The target was a bacterial co-chaperone DjlA N-terminal domain-containing protein, with this sequence: MLDWNKIKDKTSQFISDAGQKIRQYTPESFSKEKKFVNSLVISMALMTMADKKASTEEVVAAIDLIKDIDEIKDLNMTTDAIELYELHIEELSKVIDNPTKWILTEAKLLSELSKMQAYPEYPPMIEALVNHIANVDGHLDETEAQMQKKILVAISK

The starting binder was a nanobody of 123 residues: EVQLVESGGGLVKPGGSLRLSCAASGFTFSNSIIAWFRQAPGKEREFVSAIALSGRTRYARSVKGRFTISRDNAKNSLYLQMNSLRAEDTAVYYCAALKEYRPVLRAEYYDYWGQGTLVTVSS

In silico complex, binder last:
Amino acid sequence: MLDWNKIKDKTSQFISDAGQKIRQYTPESFSKEKKFVNSLVISMALMTMADKKASTEEVVAAIDLIKDIDEIKDLNMTTDAIELYELHIEELSKVIDNPTKWILTEAKLLSELSKMQAYPEYPPMIEALVNHIANVDGHLDETEAQMQKKILVAISK
Amino acid sequence: EVQLVESGGGLVKPGGSLRLSCAASGFTFSNSIIAWFRQAPGKEREFVSAIALSGRTRYARSVKGRFTISRDNAKNSLYLQMNSLRAEDTAVYYCAALKEYRPVLRAEYYDYWGQGTLVTVSS
Repeated sequence: MLDWNKIKDKTSQFISDAGQKIRQYTPESFSKEKKFVNSLVISMALMTMADKKASTEEVVAAIDLIKDIDEIKDLNMTTDAIELYELHIEELSKVIDNPTKWILTEAKLLSELSKMQAYPEYPPMIEALVNHIANVDGHLDETEAQMQKKILVAISK
Repeated sequence: EVQLVESGGGLVKPGGSLRLSCAASGFTFSNSIIAWFRQAPGKEREFVSAIALSGRTRYARSVKGRFTISRDNAKNSLYLQMNSLRAEDTAVYYCAALKEYRPVLRAEYYDYWGQGTLVTVSS
């Protein structure tokens, strides 16, 4: 299938700065607060990509929303949040055309969200953000509604 | 009408430097992923560098440490500073824009392309 000289290994090598950021994605080692921030931006990325596409304008709008989230700003984690959001969007974008890999990537992200059940204060805040996103454009299409439901189930006990 | 216009190419000796510019018009520059690609004679177009929407830079392994990408949203311009140039850097350099969020390293996903500017590294 893949040409050895043109496979993802060479592509991964070409993005060495992103490779450093991929190497830094070890959510098990994140602080409690960074796990929370990561859960917020995972939820945003899943909602942005609910229909398996996003314009770059939609991604910029999400980045701008992250800059306005006081809980992230108060933690001095706005830059971290933007980088994590773009990491998740990028990983989802790589698998748009592969339904099996899409389902696995989505499930991995939902599994990260389910870990927030260990922190009673975080699920309500994630729910509030997801509900806000669902209502911001005045309508909610079927794919967004399905993703909203998956997120809410993942963070519920 | 979307336009991307590259400039700054030329003939340079090995070890030399060039600065490429890409002037963009006809779209919201700050809301787009804009990247540099290059194509050597007889070869496929290959990724050189991009700036992510977060501002994070990316480089092909072959150019990292020698090339620096930057953008000026007020001037709708993308730049590529190329230092320590080698014969292998000889190519036509293209500016390209991506409007759907897709893998930035894949040329086939880019919607708009400039005409290219030739860089020749020769003694």

The site was largely helical and rich in glutamate. One stretch of the target ran from the loop residues K53, A54 and S55 into a helix carrying T56, E57, V59 and V60. Another presented E83, E86 and E90 alongside I82 and I89, then continued past S93 and K94 to a loop holding I96 and D97.

Residues are numbered sequentially along each chain, so the nanobody's numbers follow no antibody scheme. All structures and effects described here were computed, and none was measured. Each variant was compared with the baseline, meaning the best design up to that point.

The first variant combined Y59->W in CDR2 with R102->L in CDR3, and computed binding went down sharply. The binder's Y59 had only grazed target I15 and S16, and tryptophan found no lasting contact. R102 had rested against target I96 and formed a salt bridge with D97, whereas leucine merely brushed S93. The lost charge pair seemed the likelier cause, though the two replacements were not separated.

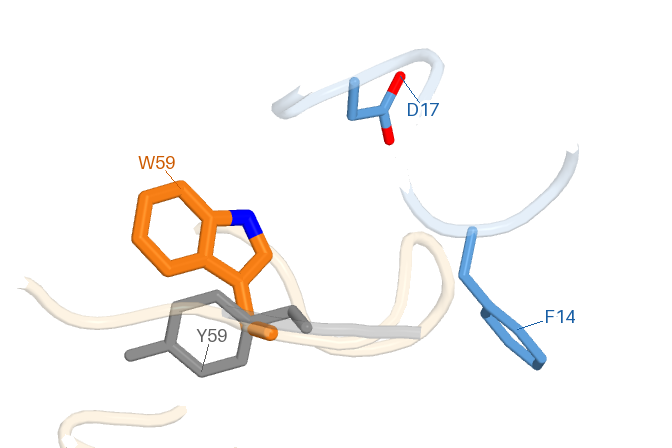
Y59->W near target F14 and D17, with the old side chain in gray, the new one in orange and target residues in blue. Throughout, dashed lines are the polar contacts of just the one model drawn; some don't hold up in repeat predictions, and the text doesn't count them.

With R102->N alone, computed binding fell steeply. No reliable bound arrangement emerged, so the asparagine's contacts could not be read. A short, neutral side chain presumably could replace neither arginine's reach to target I96 nor its charge at D97.

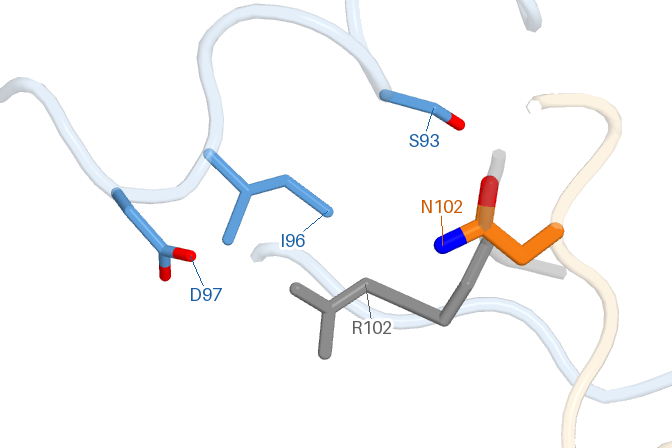
R102->N, shown with target S93, I96 and D97.

Next came S32->A in CDR1 with P103->Q in CDR3, and computed binding went up. Binder position 32 only skimmed target T56, before and after. Proline had lain against target S93 and K94, and glutamine kept just K94. Elsewhere, binder S54 gained contact with target I82 and binder Y101 with target T56, while binder N31 lost target V60. Removing a rigid proline may have let the loops settle differently, but neither replacement could take the credit alone. Both were carried into the new baseline.

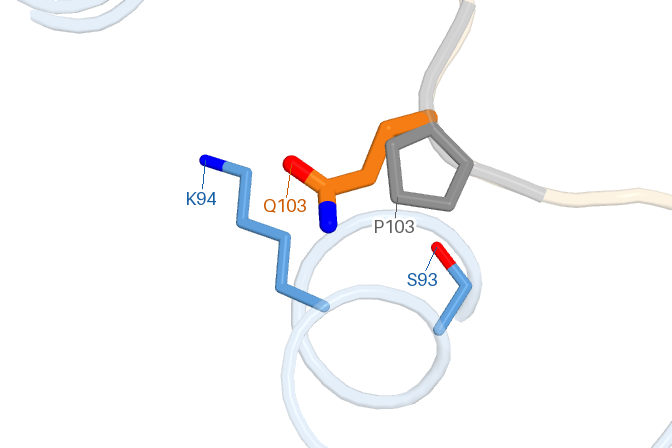
P103->Q beside target S93 and K94.

S54->N, in CDR2, sent computed binding far down. The serine had fitted against target I82 and E86, hydrogen bonding to that glutamate through both backbone and side chain. The variant could not be placed with confidence, so it was only an inference that the larger amide suited this snug spot poorly.

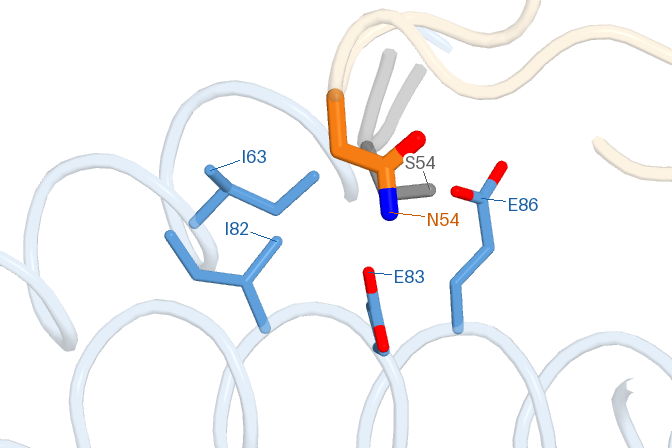
S54->N laid onto the earlier design's pose, among target I63, I82, E83 and E86.

Pairing S54->Y with E100->M in CDR3 brought a large drop in computed binding. Tyrosine reached target I63 and I82 but gave up the serine's hydrogen bonds to E86. Methionine lay along target K53, A54 and S55 without the glutamate's hydrogen bond to the A54 backbone. The nanobody shifted, gaining a salt bridge from its K99 to target E57, but losing some CDR1 and CDR2 packing and bringing its R58 near the like-charged target K94. The new contacts apparently did not repay those losses.

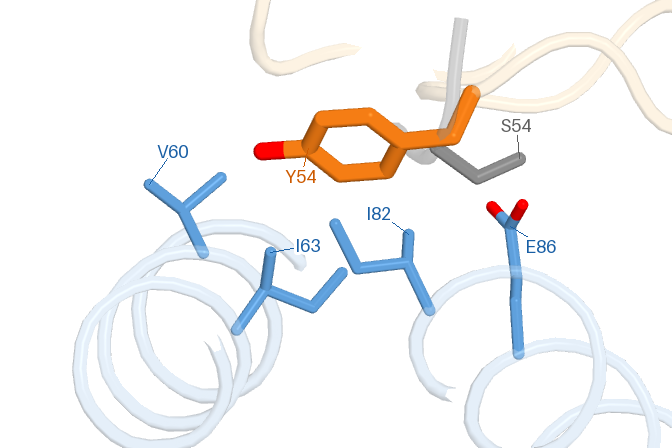
S54->Y with target V60, I63, I82 and E86.

When Y101->R and L105->Y were made together in CDR3, computed binding went down a long way. Binder L105 had made no persistent contact, but Y101 had spanned the site, touching target A54, T56 and V59 on one side and E86, I89 and E90 on the other. It had also hydrogen bonded to both glutamates. Losing that ring was the more plausible cause, although the variant gave no trustworthy complex to inspect.

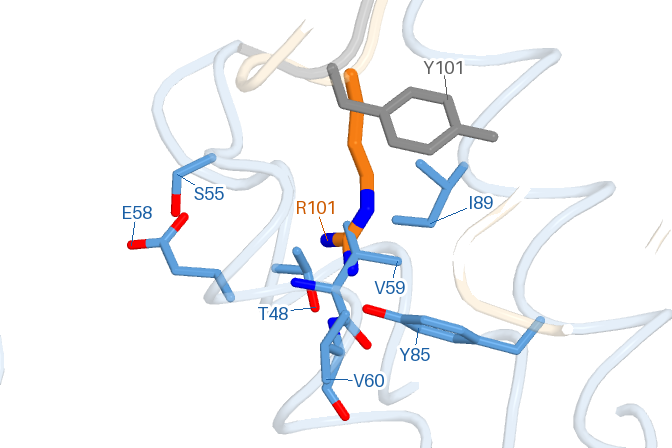
Y101->R laid onto the earlier design's pose, with target residues including S55, V59, Y85 and I89.

Another variant joined S30->R in CDR1 to Y101->L, and computed binding dropped heavily. Where serine had grazed target V60, arginine formed a salt bridge with D64. Leucine kept the backbone hydrogen bond to target A54 and touched A54, I89 and S93, but had no hydroxyl to offer E86 or E90. The binder's L53 and S54 also lost some of their hold on target E86. This suggested that position 101 needed more than hydrophobic bulk.

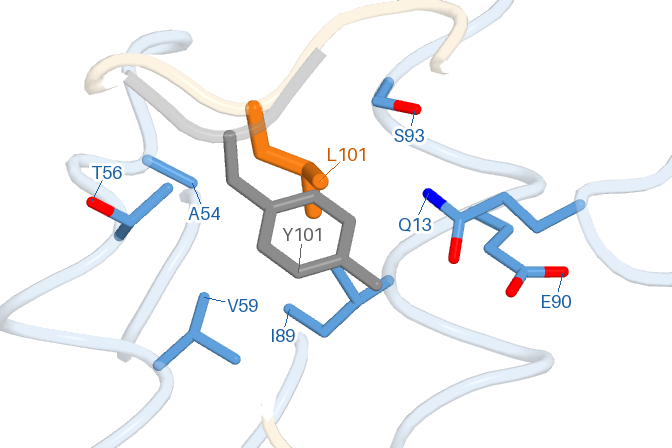
Y101->L, with target residues including A54, V59, I89, E90 and S93.

Computed binding also went far down with K99->S in CDR3. The lysine had hydrogen bonded to target T56 through its own backbone. Serine held no stable contact, the nanobody moved, and binder Y101 came away from T56 too. Since serine has the same backbone groups, the lysine side chain may have helped hold the loop in position.

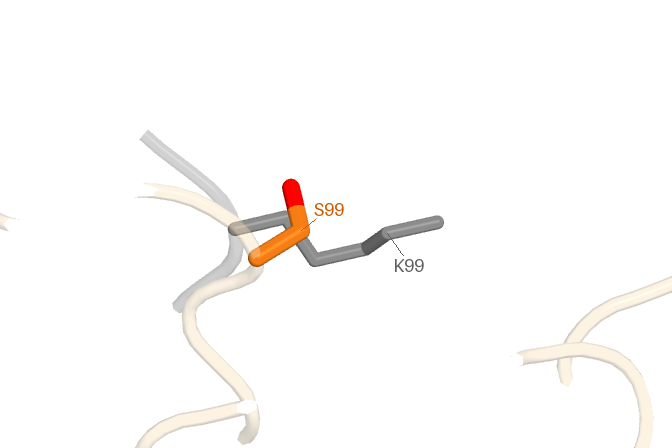
K99->S, with the old binder laid onto the new pose and no target residue near enough to draw.

A32->L together with R102->K lowered computed binding. Leucine lost the alanine's faint touch on target T56. Lysine preserved the positive charge, yet only brushed target S93, leaving I96 and D97 behind, and binder S54 and Y101 lost some packing as well. Arginine's length and broad charged tip probably mattered, though the leucine may have shared the blame.

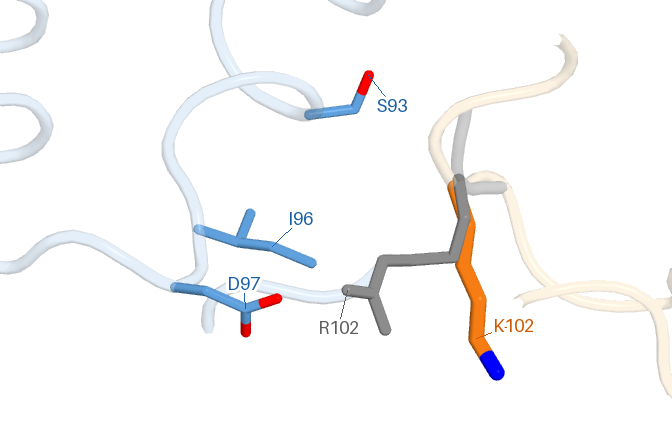
R102->K near target S93, I96 and D97.

E100->W on its own cut computed binding severely. Tryptophan spread over target K53, A54 and S55 in place of the hydrogen bond to the A54 backbone. Binder Y101 also lost its hydrogen bond to target E86 and its contact with T56, and binder S54 left target I82. A bulky ring against this loop appeared to disturb the wider interface.

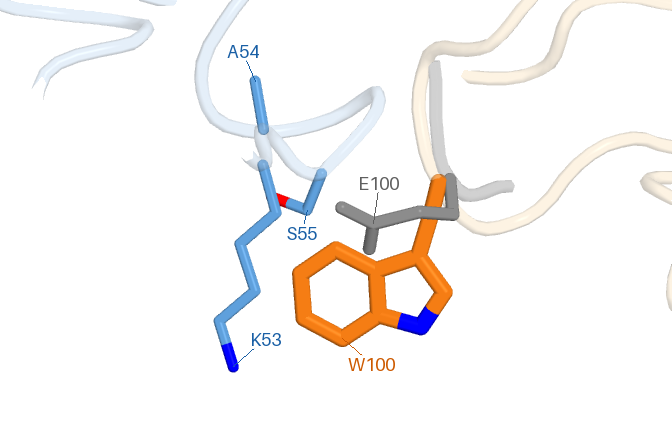
E100->W beside target K53, A54 and S55.

After R56->N in CDR2, computed binding was much lower. The arginine had formed a salt bridge with target E90, while asparagine scarcely reached E83. This acidic face seemed to favor a long, positively charged partner.

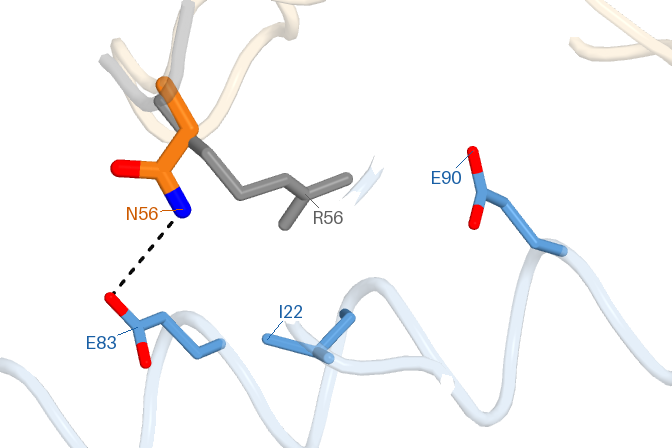
R56->N, shown with target I22, E83 and E90.

With A52->L in CDR2, computed binding went up sharply. Alanine had hardly reached target E86, whereas leucine packed against both E86 and E90. Glutamate has a short hydrocarbon stem beneath its charge, and leucine plausibly filled a gap over those stems. The nanobody shifted, bringing its S54 and R56 against target E83, while its Y101 gave up the hydrogen bond to target E90. This variant became the baseline.

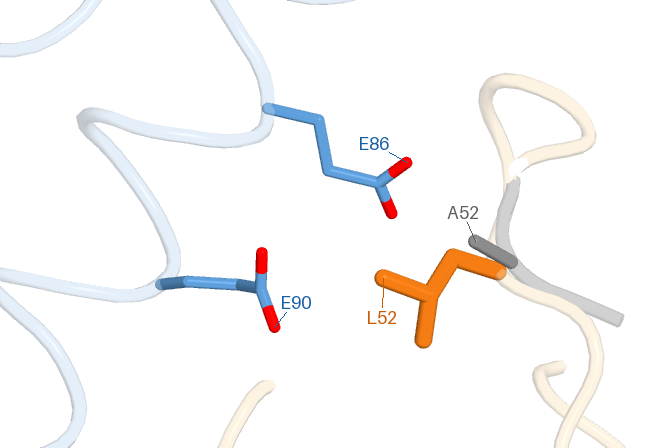
A52->L beside target E86 and E90.

On that baseline, E100->R left computed binding about level. The glutamate's hydrogen bond to the backbone of target A54 gave way to one from arginine to the backbone of K53, along with packing on that residue. Since the charge could be reversed, a hydrogen bond to this loop seemed more important than its sign, consistent with the methionine and tryptophan variants. The baseline kept E100.

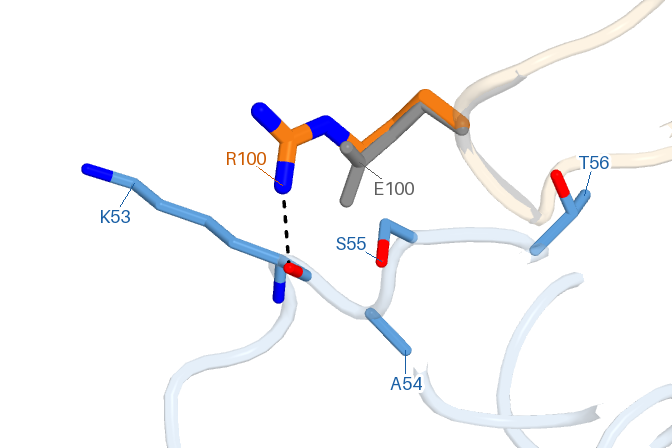
E100->R with target K53, A54, S55 and T56, the old binder laid onto the new pose.

The CDR3 pair L98->Y and Q103->W drove computed binding far down. Tyrosine pressed on target T56, which leucine had only skimmed, and tryptophan lay against target K94 as glutamine had. The nanobody moved, separating its I33 from target T56 and its S54 from target E83. Crowding by either ring was a possible explanation.

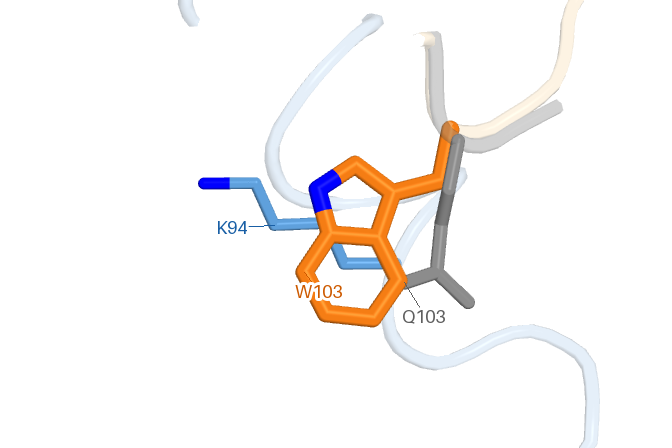
Q103->W beside target K94, the old binder laid onto the new pose.

Q103->N made little difference to computed binding. The shorter amide still rested on target K94, so the exact length seemed unimportant. The baseline retained glutamine.

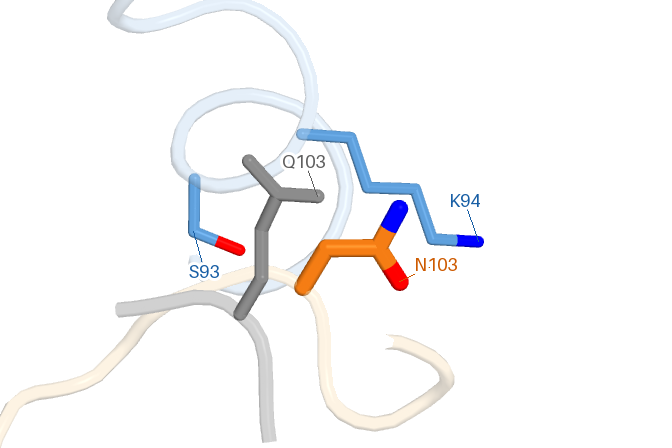
Q103->N near target S93 and K94.

With E100->R and Q103->D together, computed binding held roughly steady. Arginine again hydrogen bonded to the backbone of target K53, and aspartate lay against target K94 without forming a salt bridge. A shift in the nanobody added contact between its Y101 and target S93, to no evident benefit. Neither replacement was kept.

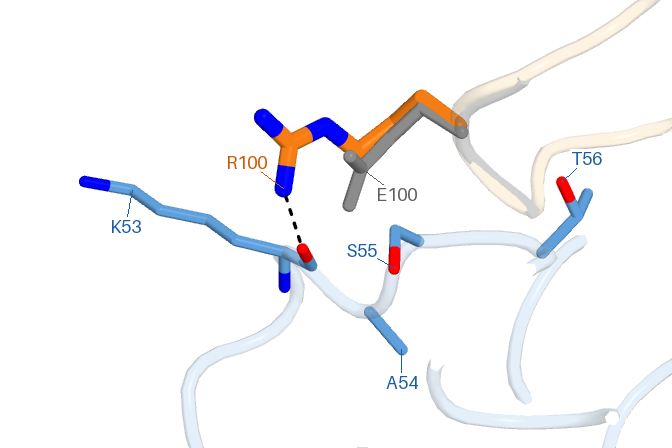
E100->R, with the old binder laid onto the new pose near target K53, A54, S55 and T56.

The best design overall carried S32->A, A52->L and P103->Q. Its computed binding was far above that of the start, and its interface was predicted with confidence.

Its sequence was: EVQLVESGGGLVKPGGSLRLSCAASGFTFSNAIIAWFRQAPGKEREFVSAILLSGRTRYARSVKGRFTISRDNAKNSLYLQMNSLRAEDTAVYYCAALKEYRQVLRAEYYDYWGQGTLVTVSS

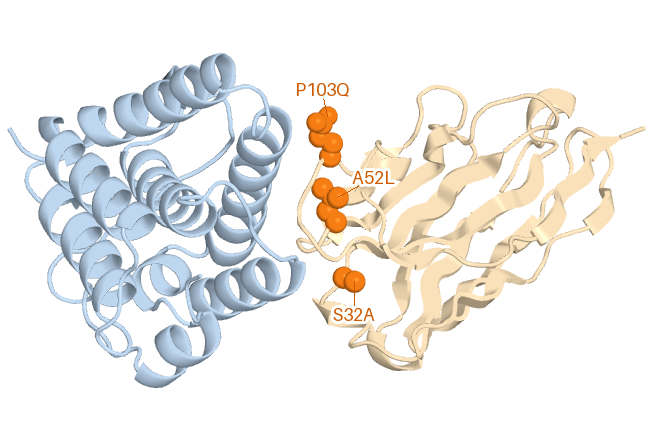
The whole final complex, with the target in pale blue, the binder in pale orange and the side chains that differ from the start as orange spheres.

So what did this target want from a binder? Along its acidic helix, the predictions favored close packing supported by polar contacts. That meant a leucine at binder position 52 over target E86 and E90, and a small hydrogen-bonding serine at binder position 54. Arginines supplied the opposite charge, with binder R56, R58 and R102 paired in the final model with target E83, E90 and D97, respectively.

In the middle, the predictions favored tyrosine at binder position 101, spanning the site alongside L53 and hydrogen bonding to target E86. Near target K53 to T56, they favored keeping binder K99 and giving position 100 a side chain that bonded to the target's backbone, either glutamate or arginine. Binder position 103 accepted modest polar residues. The things to avoid were shortening the arginines at 56 and 102, enlarging S54, giving up the ring of Y101, and adding bulky aromatics to CDR3 where they displaced existing contacts.